# Changing a minibinder against ribonuclease P protein

The target is the ribonuclease P protein component from Actinomycetes.

Target sequence: MLPAPHRMRRSADFEQTVRRGARGGRTTLVVHLTTTDLGPQGPVVGLVVSRAVGNAVVRNRVKRRLRALVRDRLGDLPADARVVVRALAPAAAASSADLASDLDGGLRTARRRAAEGTTGGRGRRAPAVTS

Starting binder sequence: MDVDDYLESLSDEELKSAMQKIAKALGKELLNSGNSAEIIRMYLLNVADSYEDEVSDEEFIRIMQ

All structures and binding outcomes here are computed predictions, not laboratory measurements.

## V47L

Following V47L, how does the binder compare with the starting design, our first reference? It is predicted to bind better.

Valine at this position in the binder's helix 3 has no consistent contact with the target, whereas leucine rests against target R9. Leucine reaches one carbon farther, which probably lets it use the nonpolar stretch of the arginine side chain. This candidate becomes the reference.

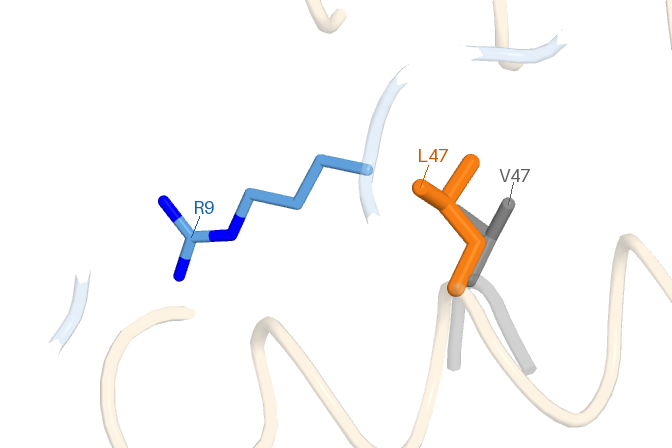
V47L beside target R9, with the old side chain in gray, the new one in orange and the target in blue. In every panel, a dashed line is a polar contact in that particular model; a bond that most other predictions lack is treated as absent in the text.

## D5E and Y51F

Do D5E and Y51F make a stronger binder, a weaker one, or neither? Neither: predicted binding is about the same.

In helix 1, binder D5 forms salt bridges with target R51 and R59, while the longer glutamate only grazes R59. In helix 3, phenylalanine lies against target R9 as tyrosine does, suggesting that this contact needs no hydroxyl. Neither change is kept.

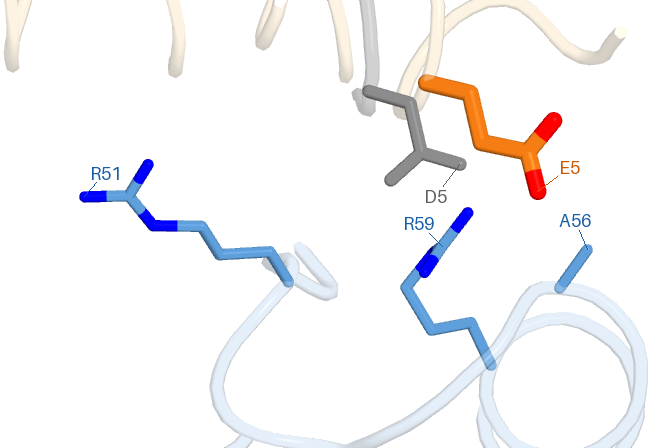
D5E with target R51, A56 and R59.

## D4H and Y51T

What effect do D4H and Y51T have on affinity? Predicted affinity falls sharply.

Binder D4, in helix 1, touches target S50, R51 and R59, with a hydrogen bond to the R51 backbone and a salt bridge to R59. Histidine removes that negative charge, while threonine removes the ring lying against target R9. The candidate cannot be placed reliably on the target, and the effects of the two changes cannot be separated. The reference stands.

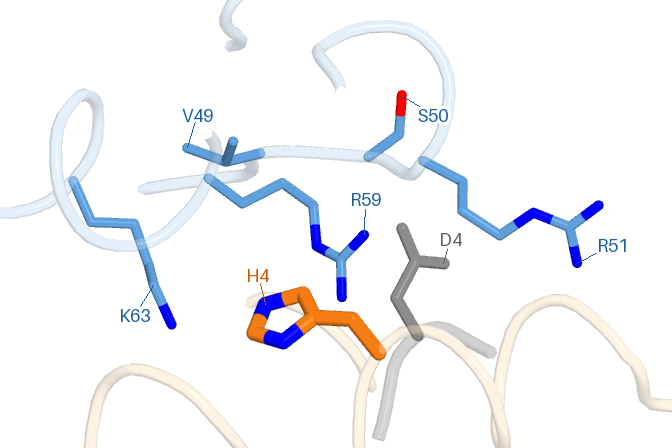
D4H with target V49, S50, R51, R59 and K63.

## S50A

If S50A is introduced, is binding predicted to drop? Yes, it is.

Binder S50, in helix 3, hydrogen-bonds through its backbone to target R7 and R9 and also nestles against R7. Alanine keeps the backbone bonds but loses the packing, so the small polar hydroxyl may improve the fit between these arginines. Serine stays.

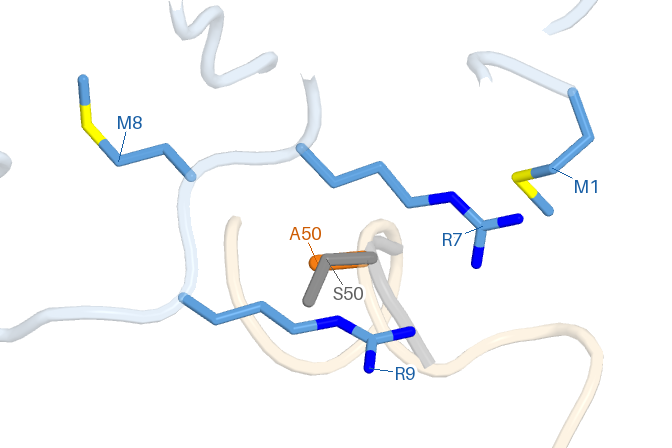
S50A with target M1, R7, M8 and R9.

## M42D

With M42D, how does the candidate compare with the reference? It is predicted to bind far worse.

Binder M42 extends from helix 3 onto target F14, V18, V48 and R86, a largely hydrophobic patch. With aspartate, no dependable bound arrangement emerges. A short, charged side chain probably covers this patch poorly and is costly to strip of water, even with an arginine nearby. Methionine stays.

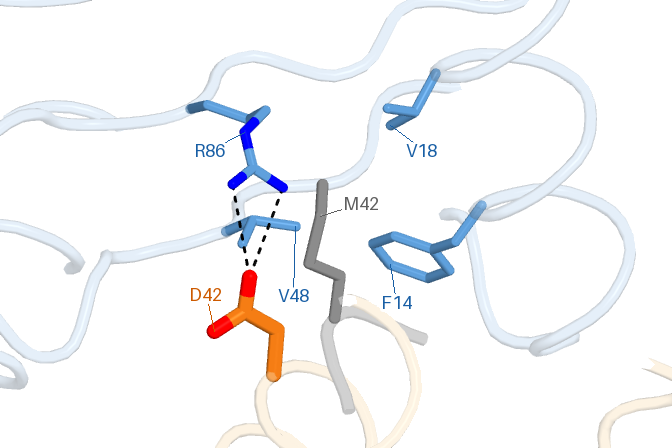
M42D with target F14, V18, V48 and R86.

## D4A and E8H

Is a binder carrying D4A and E8H stronger, weaker or unchanged? It is predicted to be stronger.

Both changes lie in helix 1. Alanine gives up aspartate's salt bridge to target R59 and its hydrogen bond to the target R51 backbone, but still touches R59. Histidine leans on R51 as glutamate does, and now supplies a bond to that backbone. Elsewhere, binder S50 gains a hydrogen bond to target R9 and binder E52 a salt bridge to target K63, while binder D5 loses its bridge to target R51.

Histidine may compensate for the lost aspartate, though neither change can be credited alone. Both pass into the new reference.

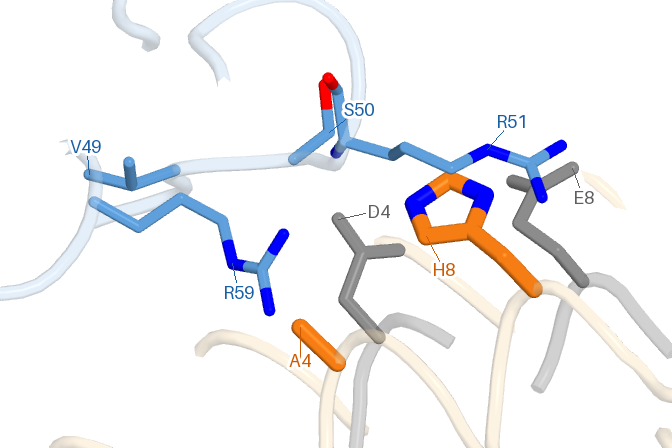
D4A and E8H with target V49, S50, R51 and R59.

## N46F

How does N46F affect affinity? Computed affinity decreases greatly.

Binder N46, in helix 3, hydrogen-bonds to the backbone of target M8 and L47 and fits against target F14 and G46. Phenylalanine's side chain cannot make those bonds and is probably too bulky for the space. The candidate has no trustworthy position on the target and is set aside.

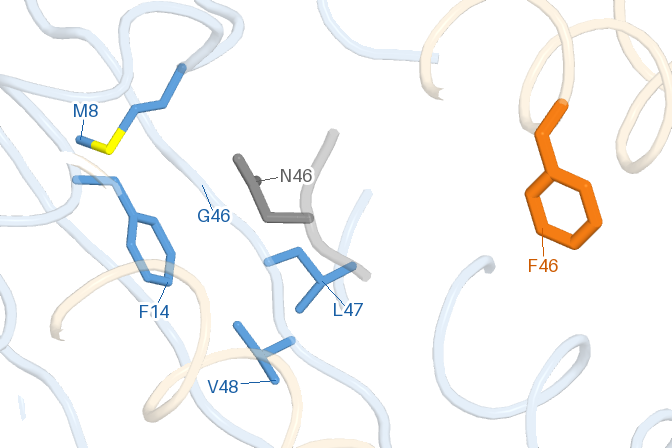
N46F overlaid on the reference's pose, with target M8, F14, G46, L47 and V48.

## I39E

Suppose I39E is introduced: is binding expected to drop? Yes, a large drop is predicted.

Binder I39, in helix 3, rests against target R19. Glutamate might seem a natural partner for arginine, yet no convincing complex results. One reading is that this position needs nonpolar contact with the arginine's carbon chain more than an opposite charge. Isoleucine stays.

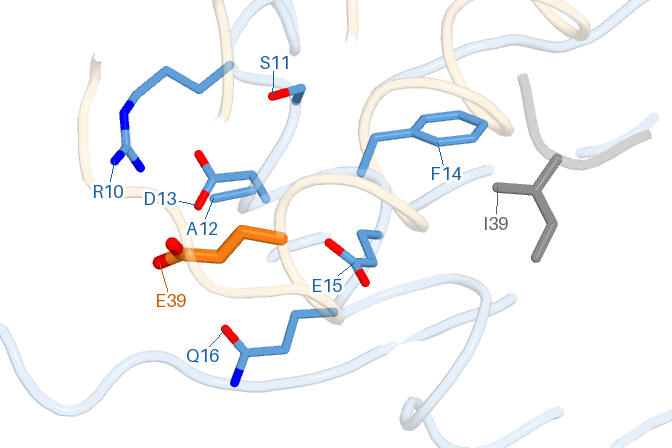
I39E overlaid on the reference's pose, with target residues including S11, F14 and E15.

## D5T

After D5T, how does binding compare with that of the reference? It is predicted to be worse.

Threonine turns this helix 1 position's salt bridge to target R59 into a hydrogen bond. Nearby, binder D2 loses its own bridge to R59, binder A4 loses its contact there, and binder R41 comes close to the like-charged target R51. These wider shifts may matter more than the missing charge itself. The change is not kept.

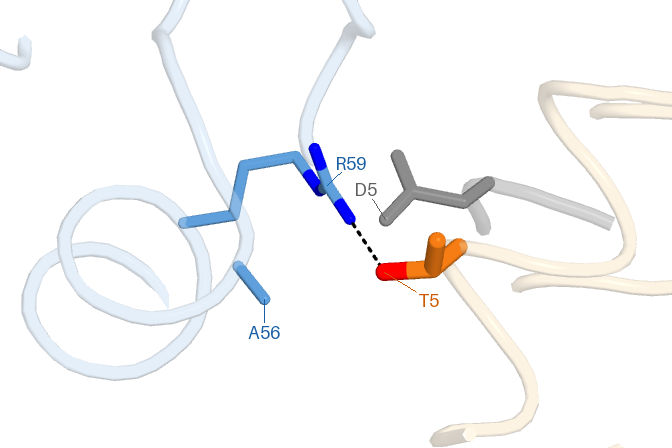
D5T with target A56 and R59.

## I39M and N46V

Where do I39M and N46V leave the binder: stronger, weaker or level? Much weaker, according to the prediction.

Methionine remains hydrophobic where isoleucine meets target R19, but valine lacks the amide that bonds to the backbone of target M8 and L47. The binding geometry is too uncertain to read new contacts. Loss of the amide would fit the N46F result, although I39M may also contribute. The reference stands.

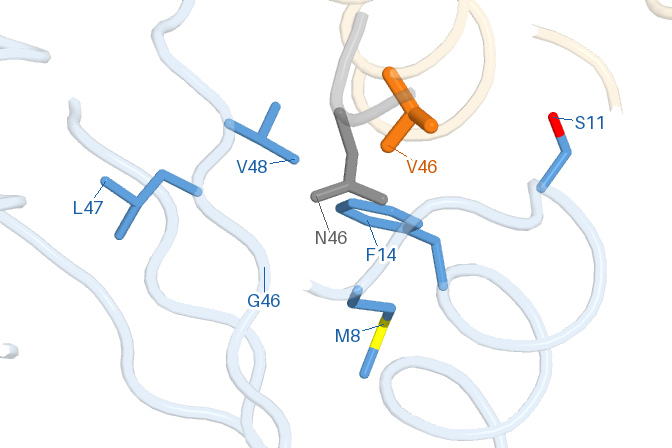
N46V with target residues including M8, F14, G46 and L47.

## Y43R and D49N

What happens to affinity with Y43R and D49N? Modelled affinity decreases steeply.

In helix 3, binder Y43 lies against target S11 and F14 and hydrogen-bonds to the target R9 backbone, while binder D49 forms salt bridges with target K63 and R67. The candidate finds no reliable placement. Losing the ring, losing the bridges or bringing positive charge to an arginine-rich surface could each be responsible. Neither change is kept.

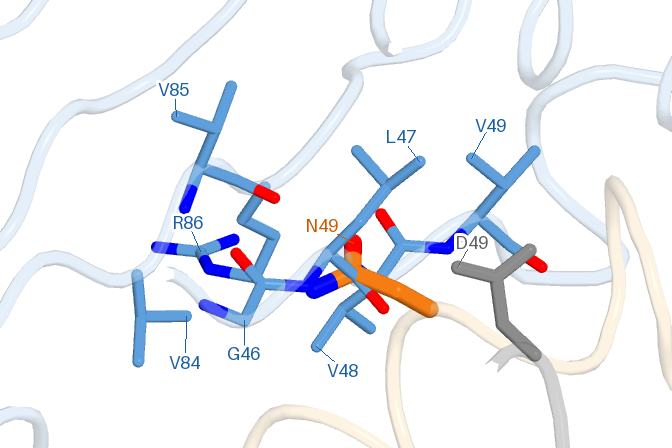
D49N overlaid on the reference's pose, with target residues including G46, L47, V48 and R86.

## L31I and S50D

With L31I and S50D in place, is binding predicted to drop? Yes, it is expected to weaken.

The binder's loop residue 31 switches its contact from target S11 to target E15. Aspartate at binder position 50 keeps the backbone bonds and the packing against target R7, but lacks serine's additional hydrogen bond to target R9 and forms no salt bridge with either arginine. Binder E52 also loses its bridge to target K63. Either change could be the cause, and both are set aside.

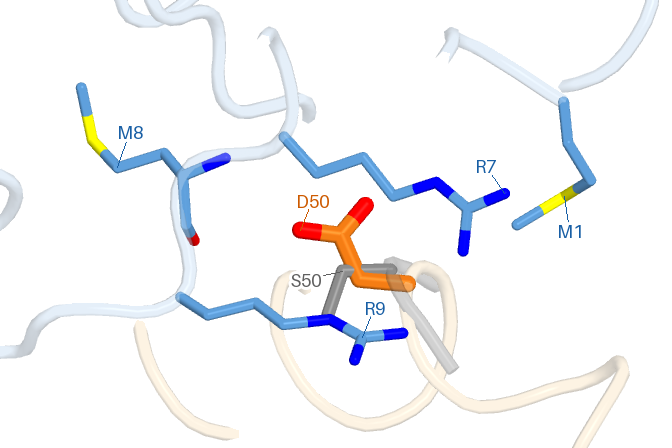
S50D with target M1, R7, M8 and R9.

## D5P

Following D5P, how does the candidate measure up to the reference? It is predicted to bind comparably.

Proline trades the salt bridge with target R59 for packing against target R51. Binder H8, Y43 and S50 lose hydrogen bonds, while binder M42 gains contact with target V18 and R86, so gains and losses may cancel. A negative charge at binder position 5 appears dispensable, which means charge loss alone cannot explain D5T. The reference keeps aspartate.

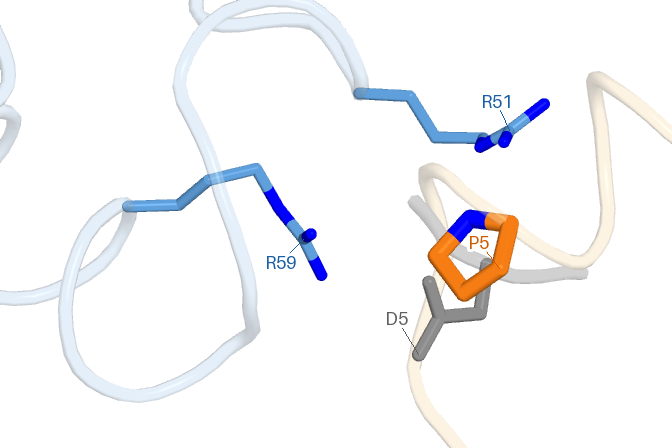
D5P with target R51 and R59.

## S50M

Does S50M give a stronger binder, a weaker one, or no difference? It gives a far weaker binder in the prediction.

Methionine retains the backbone bonds to target R7 and R9 and still touches R7, but loses serine's extra bond to R9. Binder N46 also loses contact with target G46, and binder N35 its hydrogen bond to target R19. A long side chain may disturb how helix 3 sits, though these modest differences do not fully explain so large a drop. Serine stays.

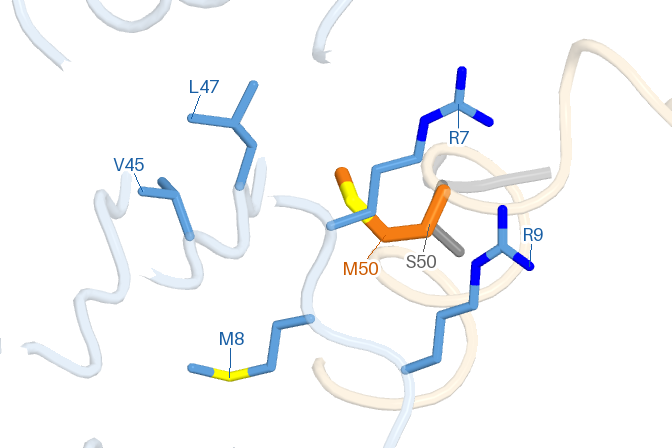
S50M with target R7, M8, R9, V45 and L47.

## M42Y

What does M42Y do to affinity? Predicted affinity decreases by a wide margin.

In the current reference, binder M42 sits against target F14 and V48. With tyrosine, the complex is no longer predicted with any certainty. Taken with M42D, this suggests that the patch suits a flexible, nonpolar chain better than either a charge or a rigid ring with a polar tip. The change is not kept.

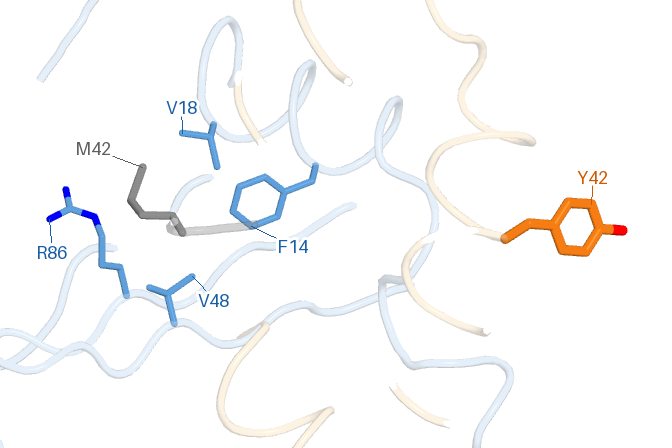
M42Y overlaid on the reference's pose, with target F14, V18, V48 and R86.

## E52Q

If the binder carries E52Q, is binding predicted to drop? No, it is predicted to stay about level.

Binder E52, in the loop after helix 3, touches target M1 and forms salt bridges with target K63 and R67. The similarly sized glutamine keeps the M1 contact and hydrogen-bonds to R67. A neutral polar group seems sufficient here, but brings no clear gain, so the reference stands.

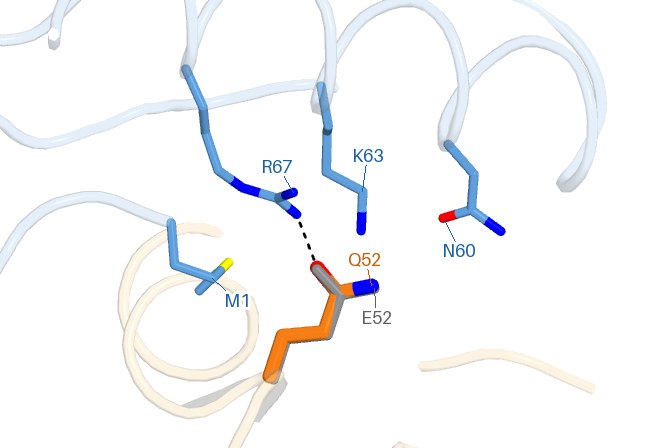
E52Q with target M1, N60, K63 and R67.

## L30P

How does the binder with L30P compare with the reference? It is predicted to bind better.

Leucine and proline make the same backbone hydrogen bond from this binder loop to target S11, so the local contact does not explain the gain. Proline restricts backbone motion and may hold the loop in a suitable shape. Elsewhere, binder M42 regains contact with target V18 and R86 and binder D5 bridges to target R51 again, while binder H8, S50 and E52 lose polar contacts. This candidate becomes the reference.

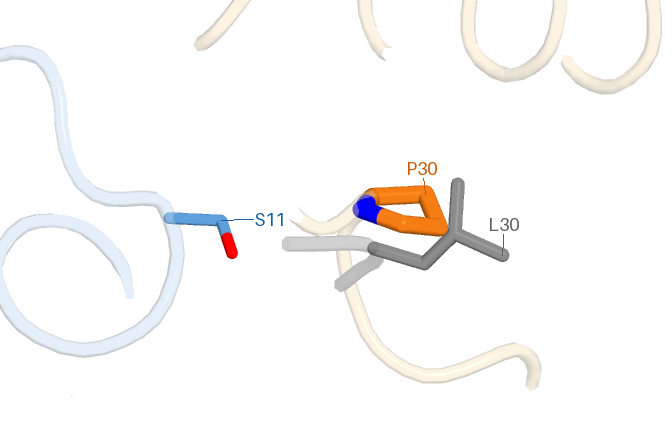
L30P with target S11.

## D5E

Does D5E by itself strengthen the binder, weaken it, or leave it as it is? Predicted binding is essentially unchanged.

Aspartate forms salt bridges with target R51 and R59, and glutamate keeps only the one to R59. As the earlier pairing with Y51F suggests, the bridge to R51 seems to add little. The reference keeps aspartate.

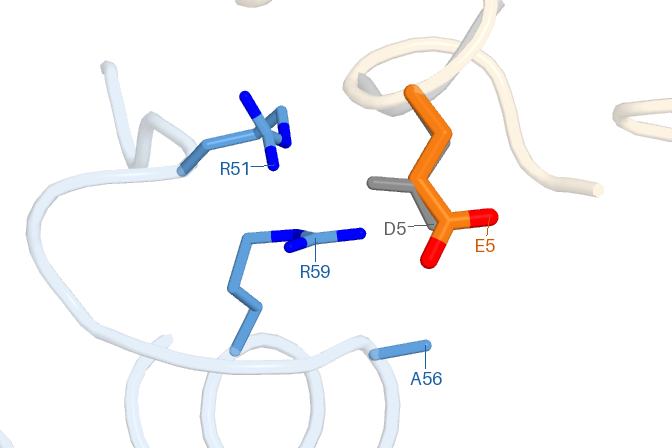
D5E with target R51, A56 and R59.

## What the predictions favor

The best design overall carries V47L, D4A, E8H and L30P. It is predicted to bind far better than the starting design, and its interface is modelled with confidence.

Final binder sequence: MDVADYLHSLSDEELKSAMQKIAKALGKEPLNSGNSAEIIRMYLLNLADSYEDEVSDEEFIRIMQ

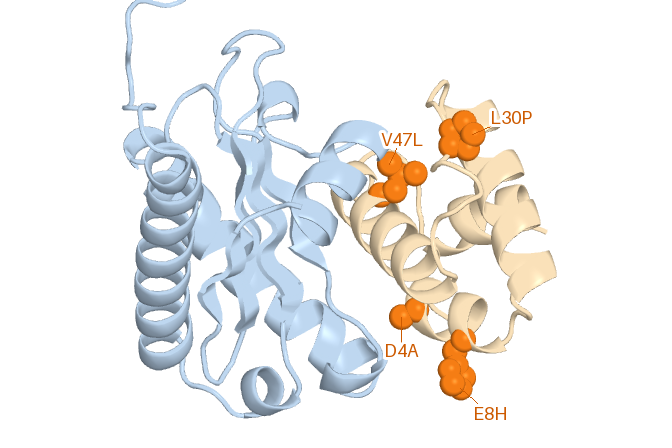
The whole final complex, with the target in pale blue, the binder in pale orange and the side chains that differ from the start as orange spheres.

The predictions favor an interface carried by the binder's helix 3. Position 42 suits a flexible, hydrophobic methionine against target F14, V18 and V48. Position 46 suits asparagine, whose amide bonds to the target backbone. Leucine is favored over valine at 47, where it reaches target R9, and a small, polar serine is favored at 50. Isoleucine is the safer choice at 39, although its contact with target R19 is absent from the final model. The ring of binder Y43 and the acid of binder D49 also look worth preserving, though they are only tested together.

Around this core, the predictions favor proline at binder position 30 and the pairing of alanine at 4 with histidine at 8. Acidic binder residues D2, D5, E52, D53 and E54 meet the target's arginines, but not every salt bridge is needed: glutamine is tolerated at 52, and proline, though not threonine, at 5.

The changes to avoid, on these predictions, are an acid at binder position 39 or 42, tyrosine at 42, a hydrophobic replacement for the amide at 46, and replacing serine at 50, especially with a long side chain. Despite this target's many positive charges, fit and hydrogen bonding at the center of the interface appear to count for more than added negative charge.